User: A phenylalanine, the first of three in a row, marks a site on my target, a PIN domain-containing protein from Bacteroidota.

The target: MEKVLIDMDVLLDFFFDTEPFAEHAAQVLNLCEAIKIEGFTTPVIIANTYYLLRKTAKHEIVIDKLNQLLNIIDIVKMDRKVVVRALNSNFKDFEDALQNFSAVENKEIEIILTRNIKDFKNSELAILTPETYLKGKKDSS

My starting 80-residue minibinder: MTEEAFRAQLAEALRLMPRDSELYRDFKRARRSGDPEEFFEVFRKHFRAGTMTYLVEYKLQRILRQLFPDDPGLRERYLN

Modelled complex:
Amino acid sequence: MEKVLIDMDVLLDFFFDTEPFAEHAAQVLNLCEAIKIEGFTTPVIIANTYYLLRKTAKHEIVIDKLNQLLNIIDIVKMDRKVVVRALNSNFKDFEDALQNFSAVENKEIEIILTRNIKDFKNSELAILTPETYLKGKKDSS
Amino acid sequence: MTEEAFRAQLAEALRLMPRDSELYRDFKRARRSGDPEEFFEVFRKHFRAGTMTYLVEYKLQRILRQLFPDDPGLRERYLN
Repeated sequence: MEKVLIDMDVLLDFFFDTEPFAEHAAQVLNLCEAIKIEGFTTPVIIANTYYLLRKTAKHEIVIDKLNQLLNIIDIVKMDRKVVVRALNSNFKDFEDALQNFSAVENKEIEIILTRNIKDFKNSELAILTPETYLKGKKDSS
Repeated sequence: MTEEAFRAQLAEALRLMPRDSELYRDFKRARRSGDPEEFFEVFRKHFRAGTMTYLVEYKLQRILRQLFPDDPGLRERYLN
């Protein structure tokens, strides 16, 4: 079963119903929900998503929706090694470095799903948009 | 949004719902009535309860946007 890191922009496309990207985000999350792929996020993404959702929703609603999300995707461990690698990386965006090295240090995640392909150009992992991933999804188990 | 389009799109979402669920019964009733306000209230109820899968939620949000295309506060109304 494929293991993927879902970048924050993909989650936001779903939560904010952002077309034309929201459908592909929903389809990726549906694959996780159906246990067809194993999805991951990071503690940093959860915190940032909470903050952004709180701009238009009450605390209790946001907590409920994030708990619901964590019923279908998991969180990668983010430890000192990940943070130090991110600090010393050649990534231009520090948070993208954190996501990347969280996925790399997991050792089983092979793909990062994001709309910002160029932000991850230095990653050793496969970097795909949700749309490209869904179109090219392989039937391997 | 035409009533024909509403019924067709909602039928699509209904096919993804468990047939023995309150979710299914509520949206089947809303489809039969064709009342946009009933659709909104049923959506808000189930959004709050967390009973929709992510694909179902997306499909219903798409219908909601078409029923209330000129409401800038639509999202805030069902979030809160």

How do they meet?

Expert: All structures and outcomes here come from computed predictions, with no affinity measured. That phenylalanine, target F14, meets Y54 and E57 of the binder's fourth helix. Along that helix, Y58, Q61 and R65 face the target's acidic loop, containing D17 and E19. Binder F47 in helix 3 lies against target K65, while R75 and L79 in helix 5 reach target T56.

User: Is Q61A with R75E bad news for binding?

Expert: Yes, the prediction is far worse. Binder Q61 rests on target D17, and R75 touches target F16 while hydrogen-bonding to T56 and the F15 backbone. Neither replacement holds a steady contact, and binder Y54 also loses target L69. Either mutation could be responsible.

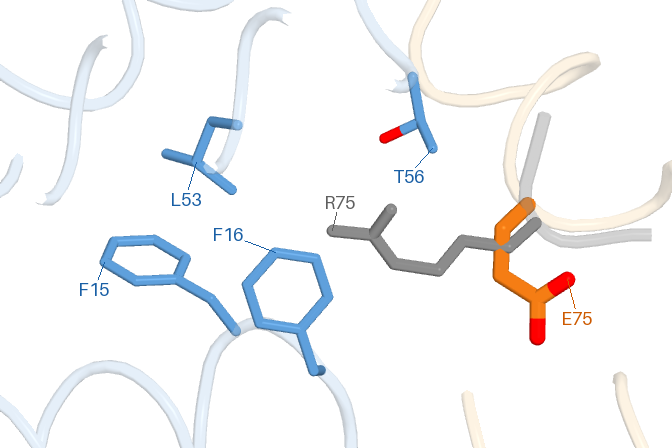
R75E beside target F15, F16 and T56, with the old side chain gray, the new one orange and target residues blue. In every panel, a dashed line is a polar contact in that particular model; the discussion ignores those that don't recur across predictions.

User: Tag the Y58I, R65Q variant: better, worse or tie.

Expert: Worse by a large predicted margin, with no reliable placement of the binder. In the starting design, Y58 covers target A22, E23 and A26 and hydrogen-bonds to E19, while R65 forms salt bridges with target D17 and E19. Removing ring, hydroxyl and charge together probably leaves helix 4 poorly anchored.

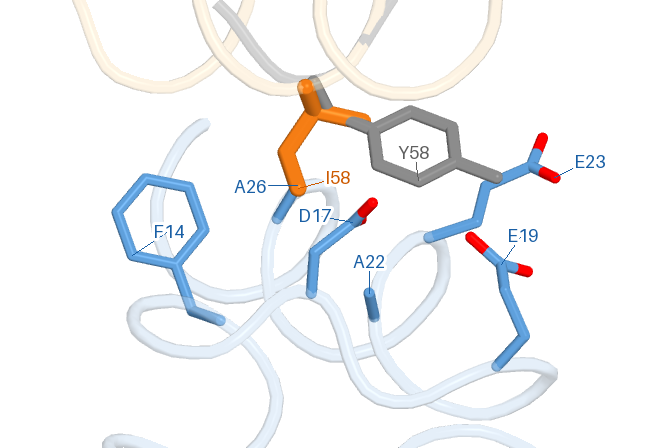
Y58I with target E19, A22, E23 and A26.

User: Good or bad for binding: R65E with R75Q?

Expert: Very bad, as modelled. Both positions lose their contacts, and the binder sits differently. Glutamate at 65 would face the target's acidic loop, so repulsion is plausible, though the loss of binder R75's hydrogen bonds may also count.

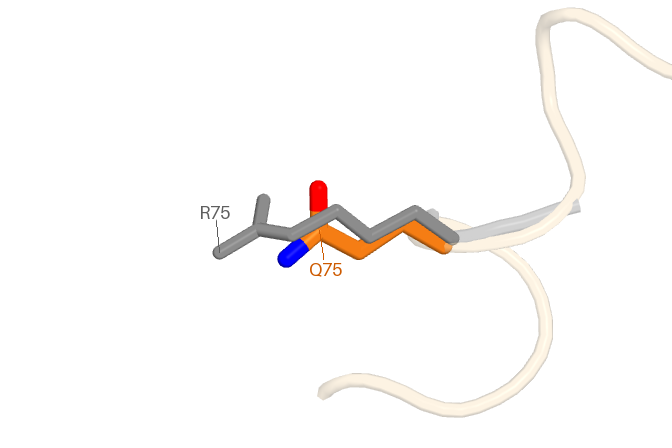
R75Q in an overlay of the two binders, with no target residue near enough to draw.

User: Does Y58F with E76K make the binder stick better?

Expert: No, predicted binding is worse. The ring still covers target A22, E23 and A26, but without its hydroxyl the hydrogen bond to E19 disappears. Binder Q61 also leaves target D17. Binder E76 only grazes target T56 to begin with, so the hydroxyl is the likelier cause.

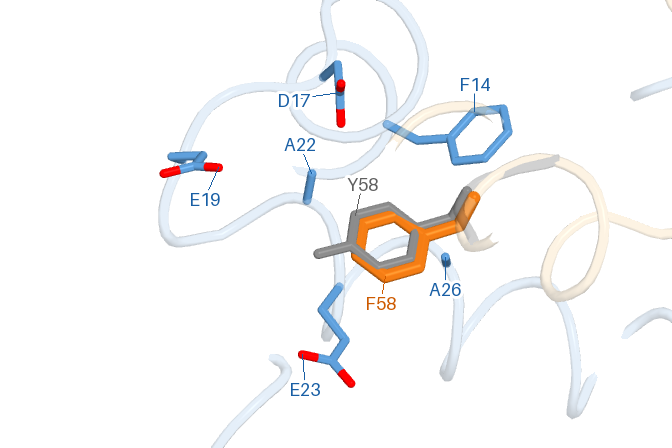
Y58F near target D17, E19, A22 and E23.

User: Is Y58S with E76N bad news?

Expert: Yes, it is predicted to be much worse. Serine scarcely reaches the target helix that tyrosine covers, and position 76 still just brushes target T56. Binder K59 and R62 gain salt bridges to target E23, which apparently cannot replace the ring.

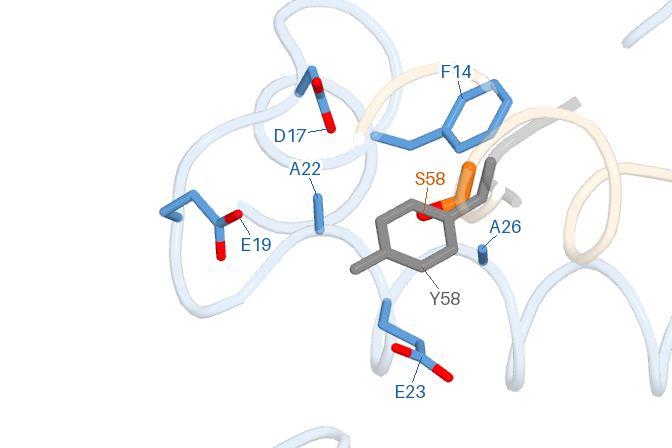
Y58S with target A22, E23 and A26.

User: Better, worse or tie: F39H with T53G?

Expert: Better in the prediction, so this becomes the incumbent, the design that the next mutations build on and are compared with. Binder position 39, in helix 3, has no steady target contact either way, and glycine in the loop before helix 4 reduces contact with target E33. The contacts do not explain the gain.

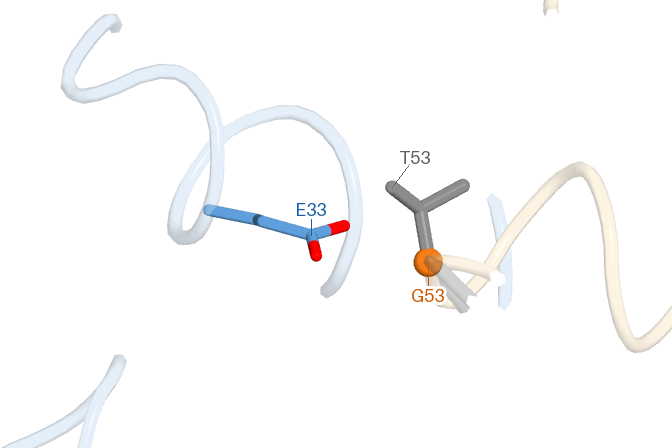
T53G next to target E33.

User: Good or bad: E57H with E76K?

Expert: Good for predicted binding, and both join the incumbent. Histidine lies against target F14 as glutamate does, while K76 makes no steady contact. Binder F47 gains target I61 and K59 pairs with target E23, although R75 slips off target F16. A largely neutral ring may suit F14 better than a carboxylate, but neither mutation is tested alone.

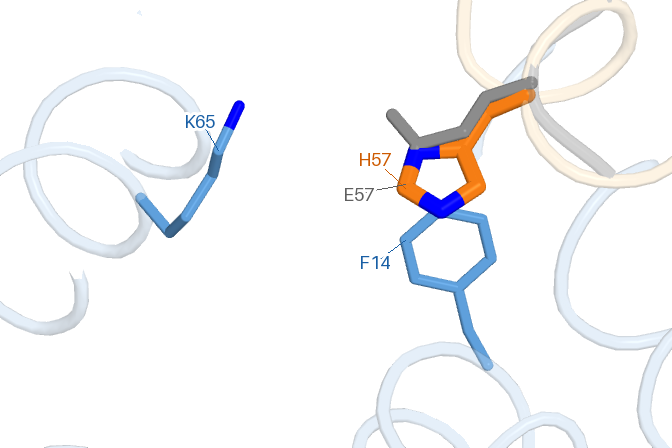
E57H with target F14 and K65.

User: Does R48P with L79M improve binding?

Expert: No, it is predicted to be far worse, and the binder's position becomes uncertain. In the incumbent, R48 touches target I61, and L79 touches target T56 and A57. Proline lacks the backbone hydrogen a helix uses and may distort helix 3, though methionine could contribute.

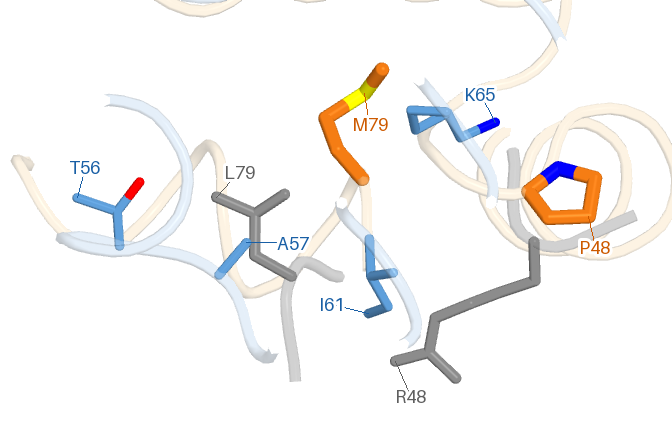
R48P and L79M overlaid on the incumbent's pose, with target T56, A57, I61 and K65.

User: Is R48K with H57N bad news?

Expert: Yes, the computed loss is large. Lysine leaves target I61 and only skims D64, while asparagine hardly reaches target F14. Binder Y58 also loses its hydrogen bond to target E19. Position 48 keeps its charge, so reduced packing is a more likely explanation.

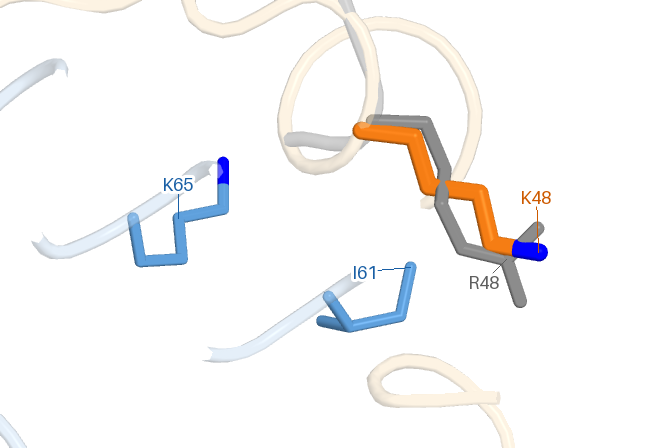
R48K beside target I61 and K65.

User: How would you tag Y58N with R65H?

Expert: Far worse in the prediction, with no trustworthy pose. Asparagine is probably too small to span target A22, E23 and A26 as tyrosine does. Histidine, shorter than arginine and mostly uncharged, is unlikely to preserve the salt bridge to target D17.

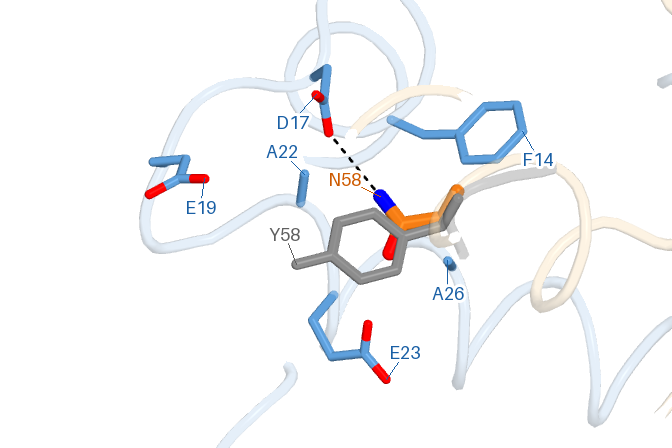
Y58N with target D17, E19, A22 and A26.

User: Good or bad: Y58T with L79M?

Expert: Bad, by a wide modelled margin. Threonine keeps only target A22 of the tyrosine's partners, and methionine keeps target A57 but loses T56. Binder Y54 also loses its backbone hydrogen bond to target E33. Thinner packing seems to outweigh an added salt bridge from binder R65 to target E19.

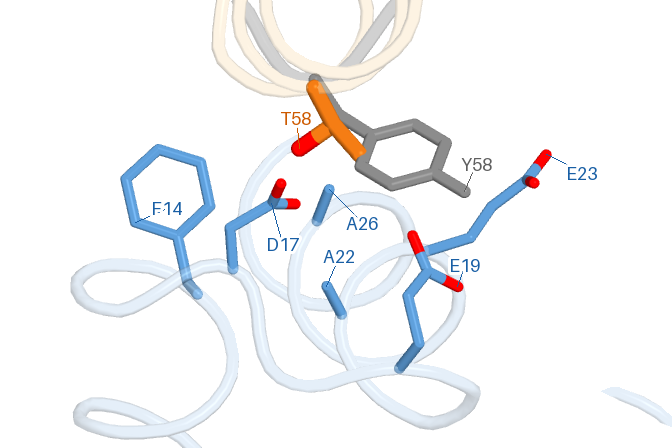
Y58T near target E19, A22, E23 and A26.

User: Does R65K with L79P make the binder hold tighter?

Expert: No, binding is expected to be much worse. The new lysine still pairs with target D17 but lacks arginine's hydrogen bond to that residue's backbone. Proline leaves target T56 and A57 for a backbone hydrogen bond with target K65, which binder F47 no longer touches. Disruption of helix 5 may underlie this rearrangement.

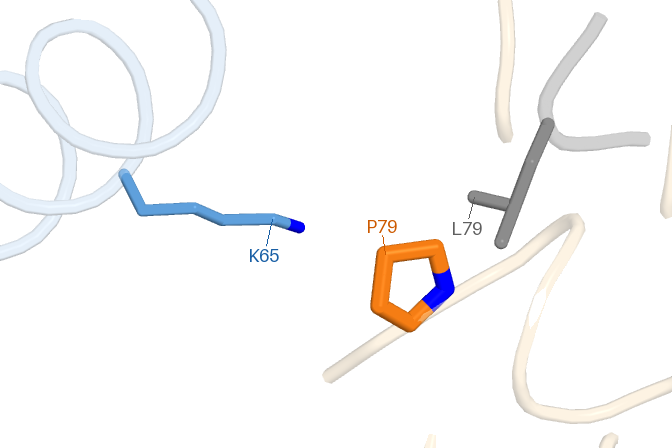
L79P in an overlay of the two binders, beside target K65.

User: Is F47Y with G50E bad news?

Expert: Yes, the prediction is far worse and gives no dependable pose. Binder F47 fits against target I61 and K65, and loop residue G50 lies just within reach of target K65 and Q68. An extra hydroxyl may fit poorly, or the loop may need glycine's flexibility.

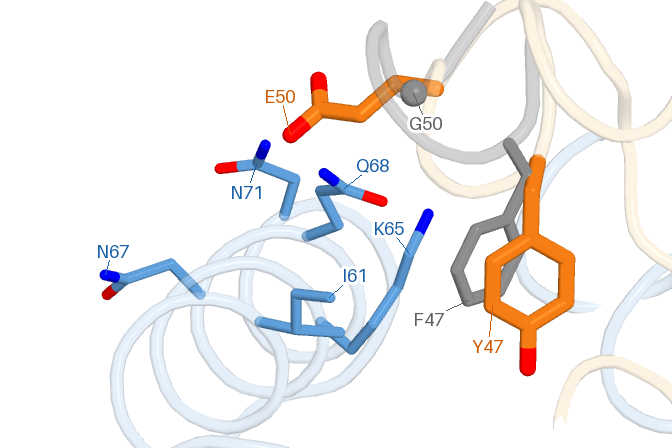
F47Y and G50E overlaid on the incumbent's pose, with target I61, K65 and Q68.

User: Better, worse or tie: M52S with L55E?

Expert: Much worse, as computed. Serine gives up the binder loop's faint contact from position 52 to target E33. Glutamate keeps leucine's contact with target N30 and adds Q27, but binder F47 loses target I61 and L79 loses target T56. Partly burying a charge in place of leucine may cost more than the new contact returns.

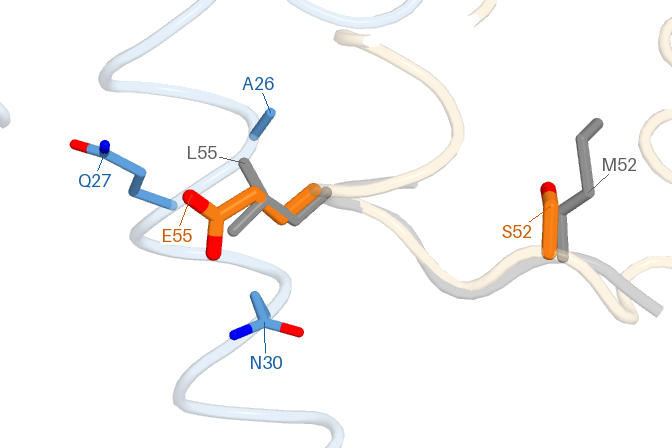
L55E and M52S with target A26, Q27 and N30.

User: Good or bad: F47L with Y78M?

Expert: Very bad for predicted binding. Leucine retains the backbone hydrogen bond and packing with target K65 but misses I61, and methionine in helix 5 loses tyrosine's light touch there. Binder R48 leaves target I61 too, suggesting that one or both rings help seat the binder on this patch.

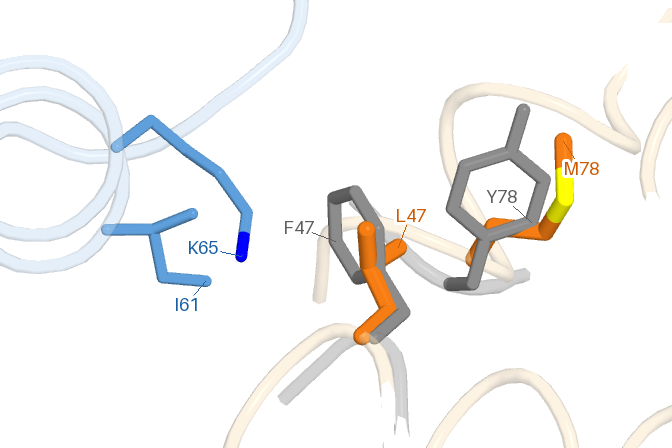
F47L and Y78M near target I61 and K65.

User: Does Q61A with L79W make the binder stick better?

Expert: Yes, predicted binding improves, and both enter the incumbent. Where leucine reaches only target T56 and A57, tryptophan also meets F15, L53, I61 and K65. Alanine nearly lets go of target D17, while binder R65 gains a salt bridge to target E19. The broad ring filling a largely hydrophobic pocket is the likely benefit, although this trial does not isolate it.

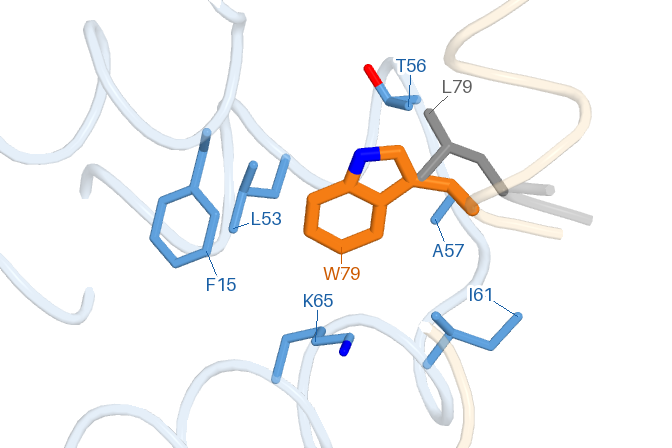
L79W among target F15, L53, T56, A57, I61 and K65.

User: Is A49E with W79R bad news?

Expert: Yes, it is predicted to be far worse, and the binder cannot be placed with confidence. Arginine would bring a charge into the greasy pocket that tryptophan occupies, a plausible cause. Binder A49 in helix 3 only grazes target Q68, but glutamate there may add to the loss.

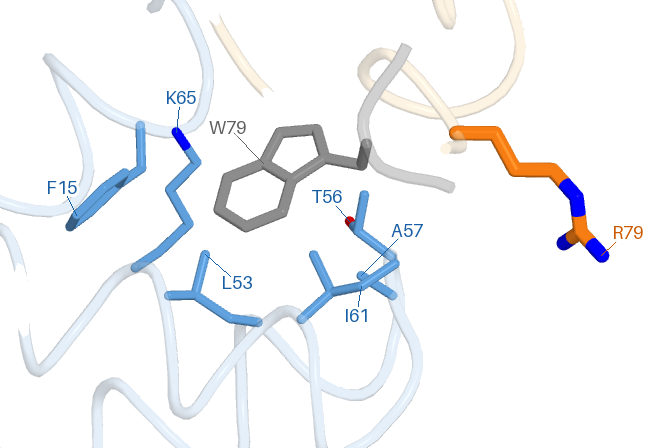
W79R overlaid on the incumbent's pose, with target F15, L53 and I61.

User: Which tag fits R48Y with R75S?

Expert: Worse, in the prediction. Tyrosine makes firmer contact with target I61 than arginine does in the incumbent, but serine loses both the packing on target F16 and the hydrogen bond to its backbone. Binder N80 also loses target A57 and K58. Serine is probably too short to do the work of R75.

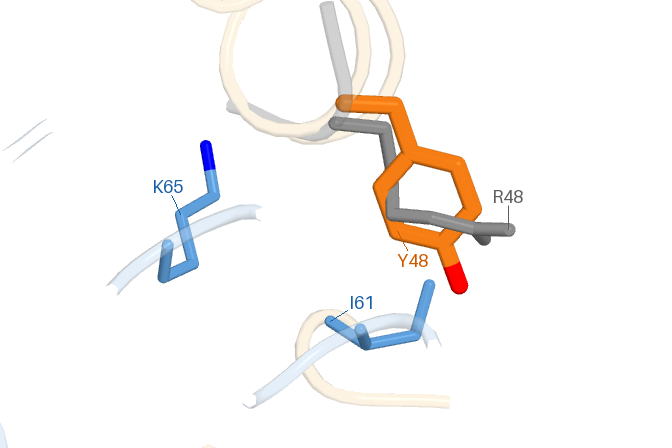
R48Y beside target I61 and K65.

User: Good or bad: F47Y with L55I?

Expert: Bad, as modelled. The binder adopts another pose, with tyrosine detached from target K65. Isoleucine keeps target N30 and adds F14, A26, L29, E33 and I72, mostly the partners of binder Y54 in the incumbent. That suggests a displaced helix 4, so more contacts at one residue need not mean a better interface.

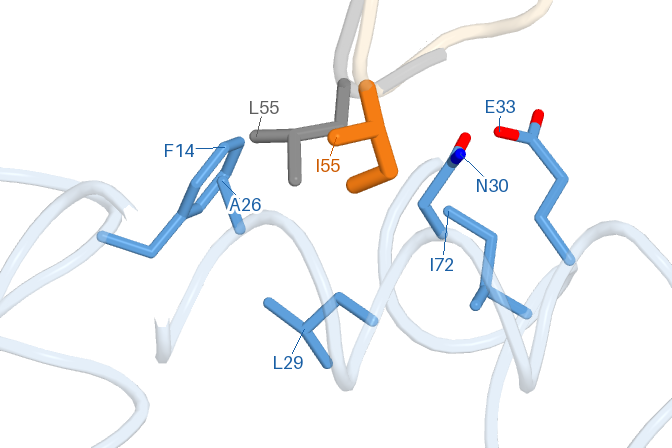
L55I in an overlay of the two binders, with target F14, L29, N30 and I72.

User: Which design comes out best overall?

Expert: The incumbent carrying F39H, T53G, E57H, Q61A, E76K and L79W. It is predicted to be far better than the start, with a confidently modelled interface.

Its sequence: MTEEAFRAQLAEALRLMPRDSELYRDFKRARRSGDPEEHFEVFRKHFRAGTMGYLVHYKLARILRQLFPDDPGLRKRYWN

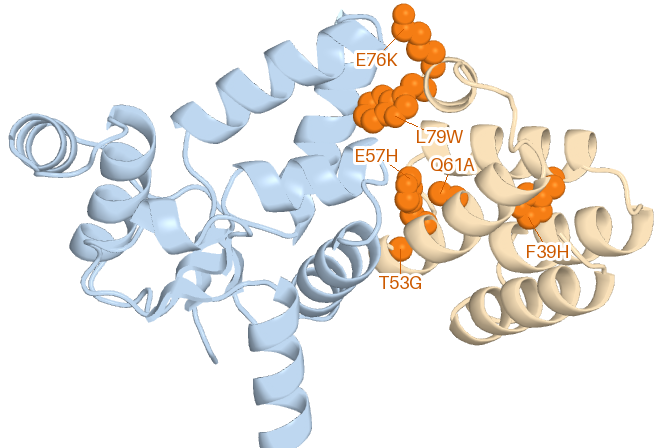
The final complex, with the target pale blue, the binder pale orange and side chains that differ from the start as orange spheres.

User: What does this target want from a binder?

Expert: The predictions favor aromatic anchors supported by arginines. On binder helix 4, position 58 suits tyrosine, with its ring over target A22, E23 and A26 and its hydroxyl at E19. Position 65 suits arginine, pairing with target D17 and E19. Binder H57 meets target F14, and L55 meets target N30. Binder Y54 covers target F14, L29, L69 and I72, though no trial tests it.

On either side, they favor binder F47 against target K65, R75 at target F16, and tryptophan at 79 in the pocket around target F15, L53 and I61.

They disfavor shrinking binder Y58, replacing R65 or R75, putting charge at 55 or 79, swapping F47 for tyrosine or leucine, and placing proline in the contacting helices. Because the mutations come in pairs, each single-position preference remains an inference.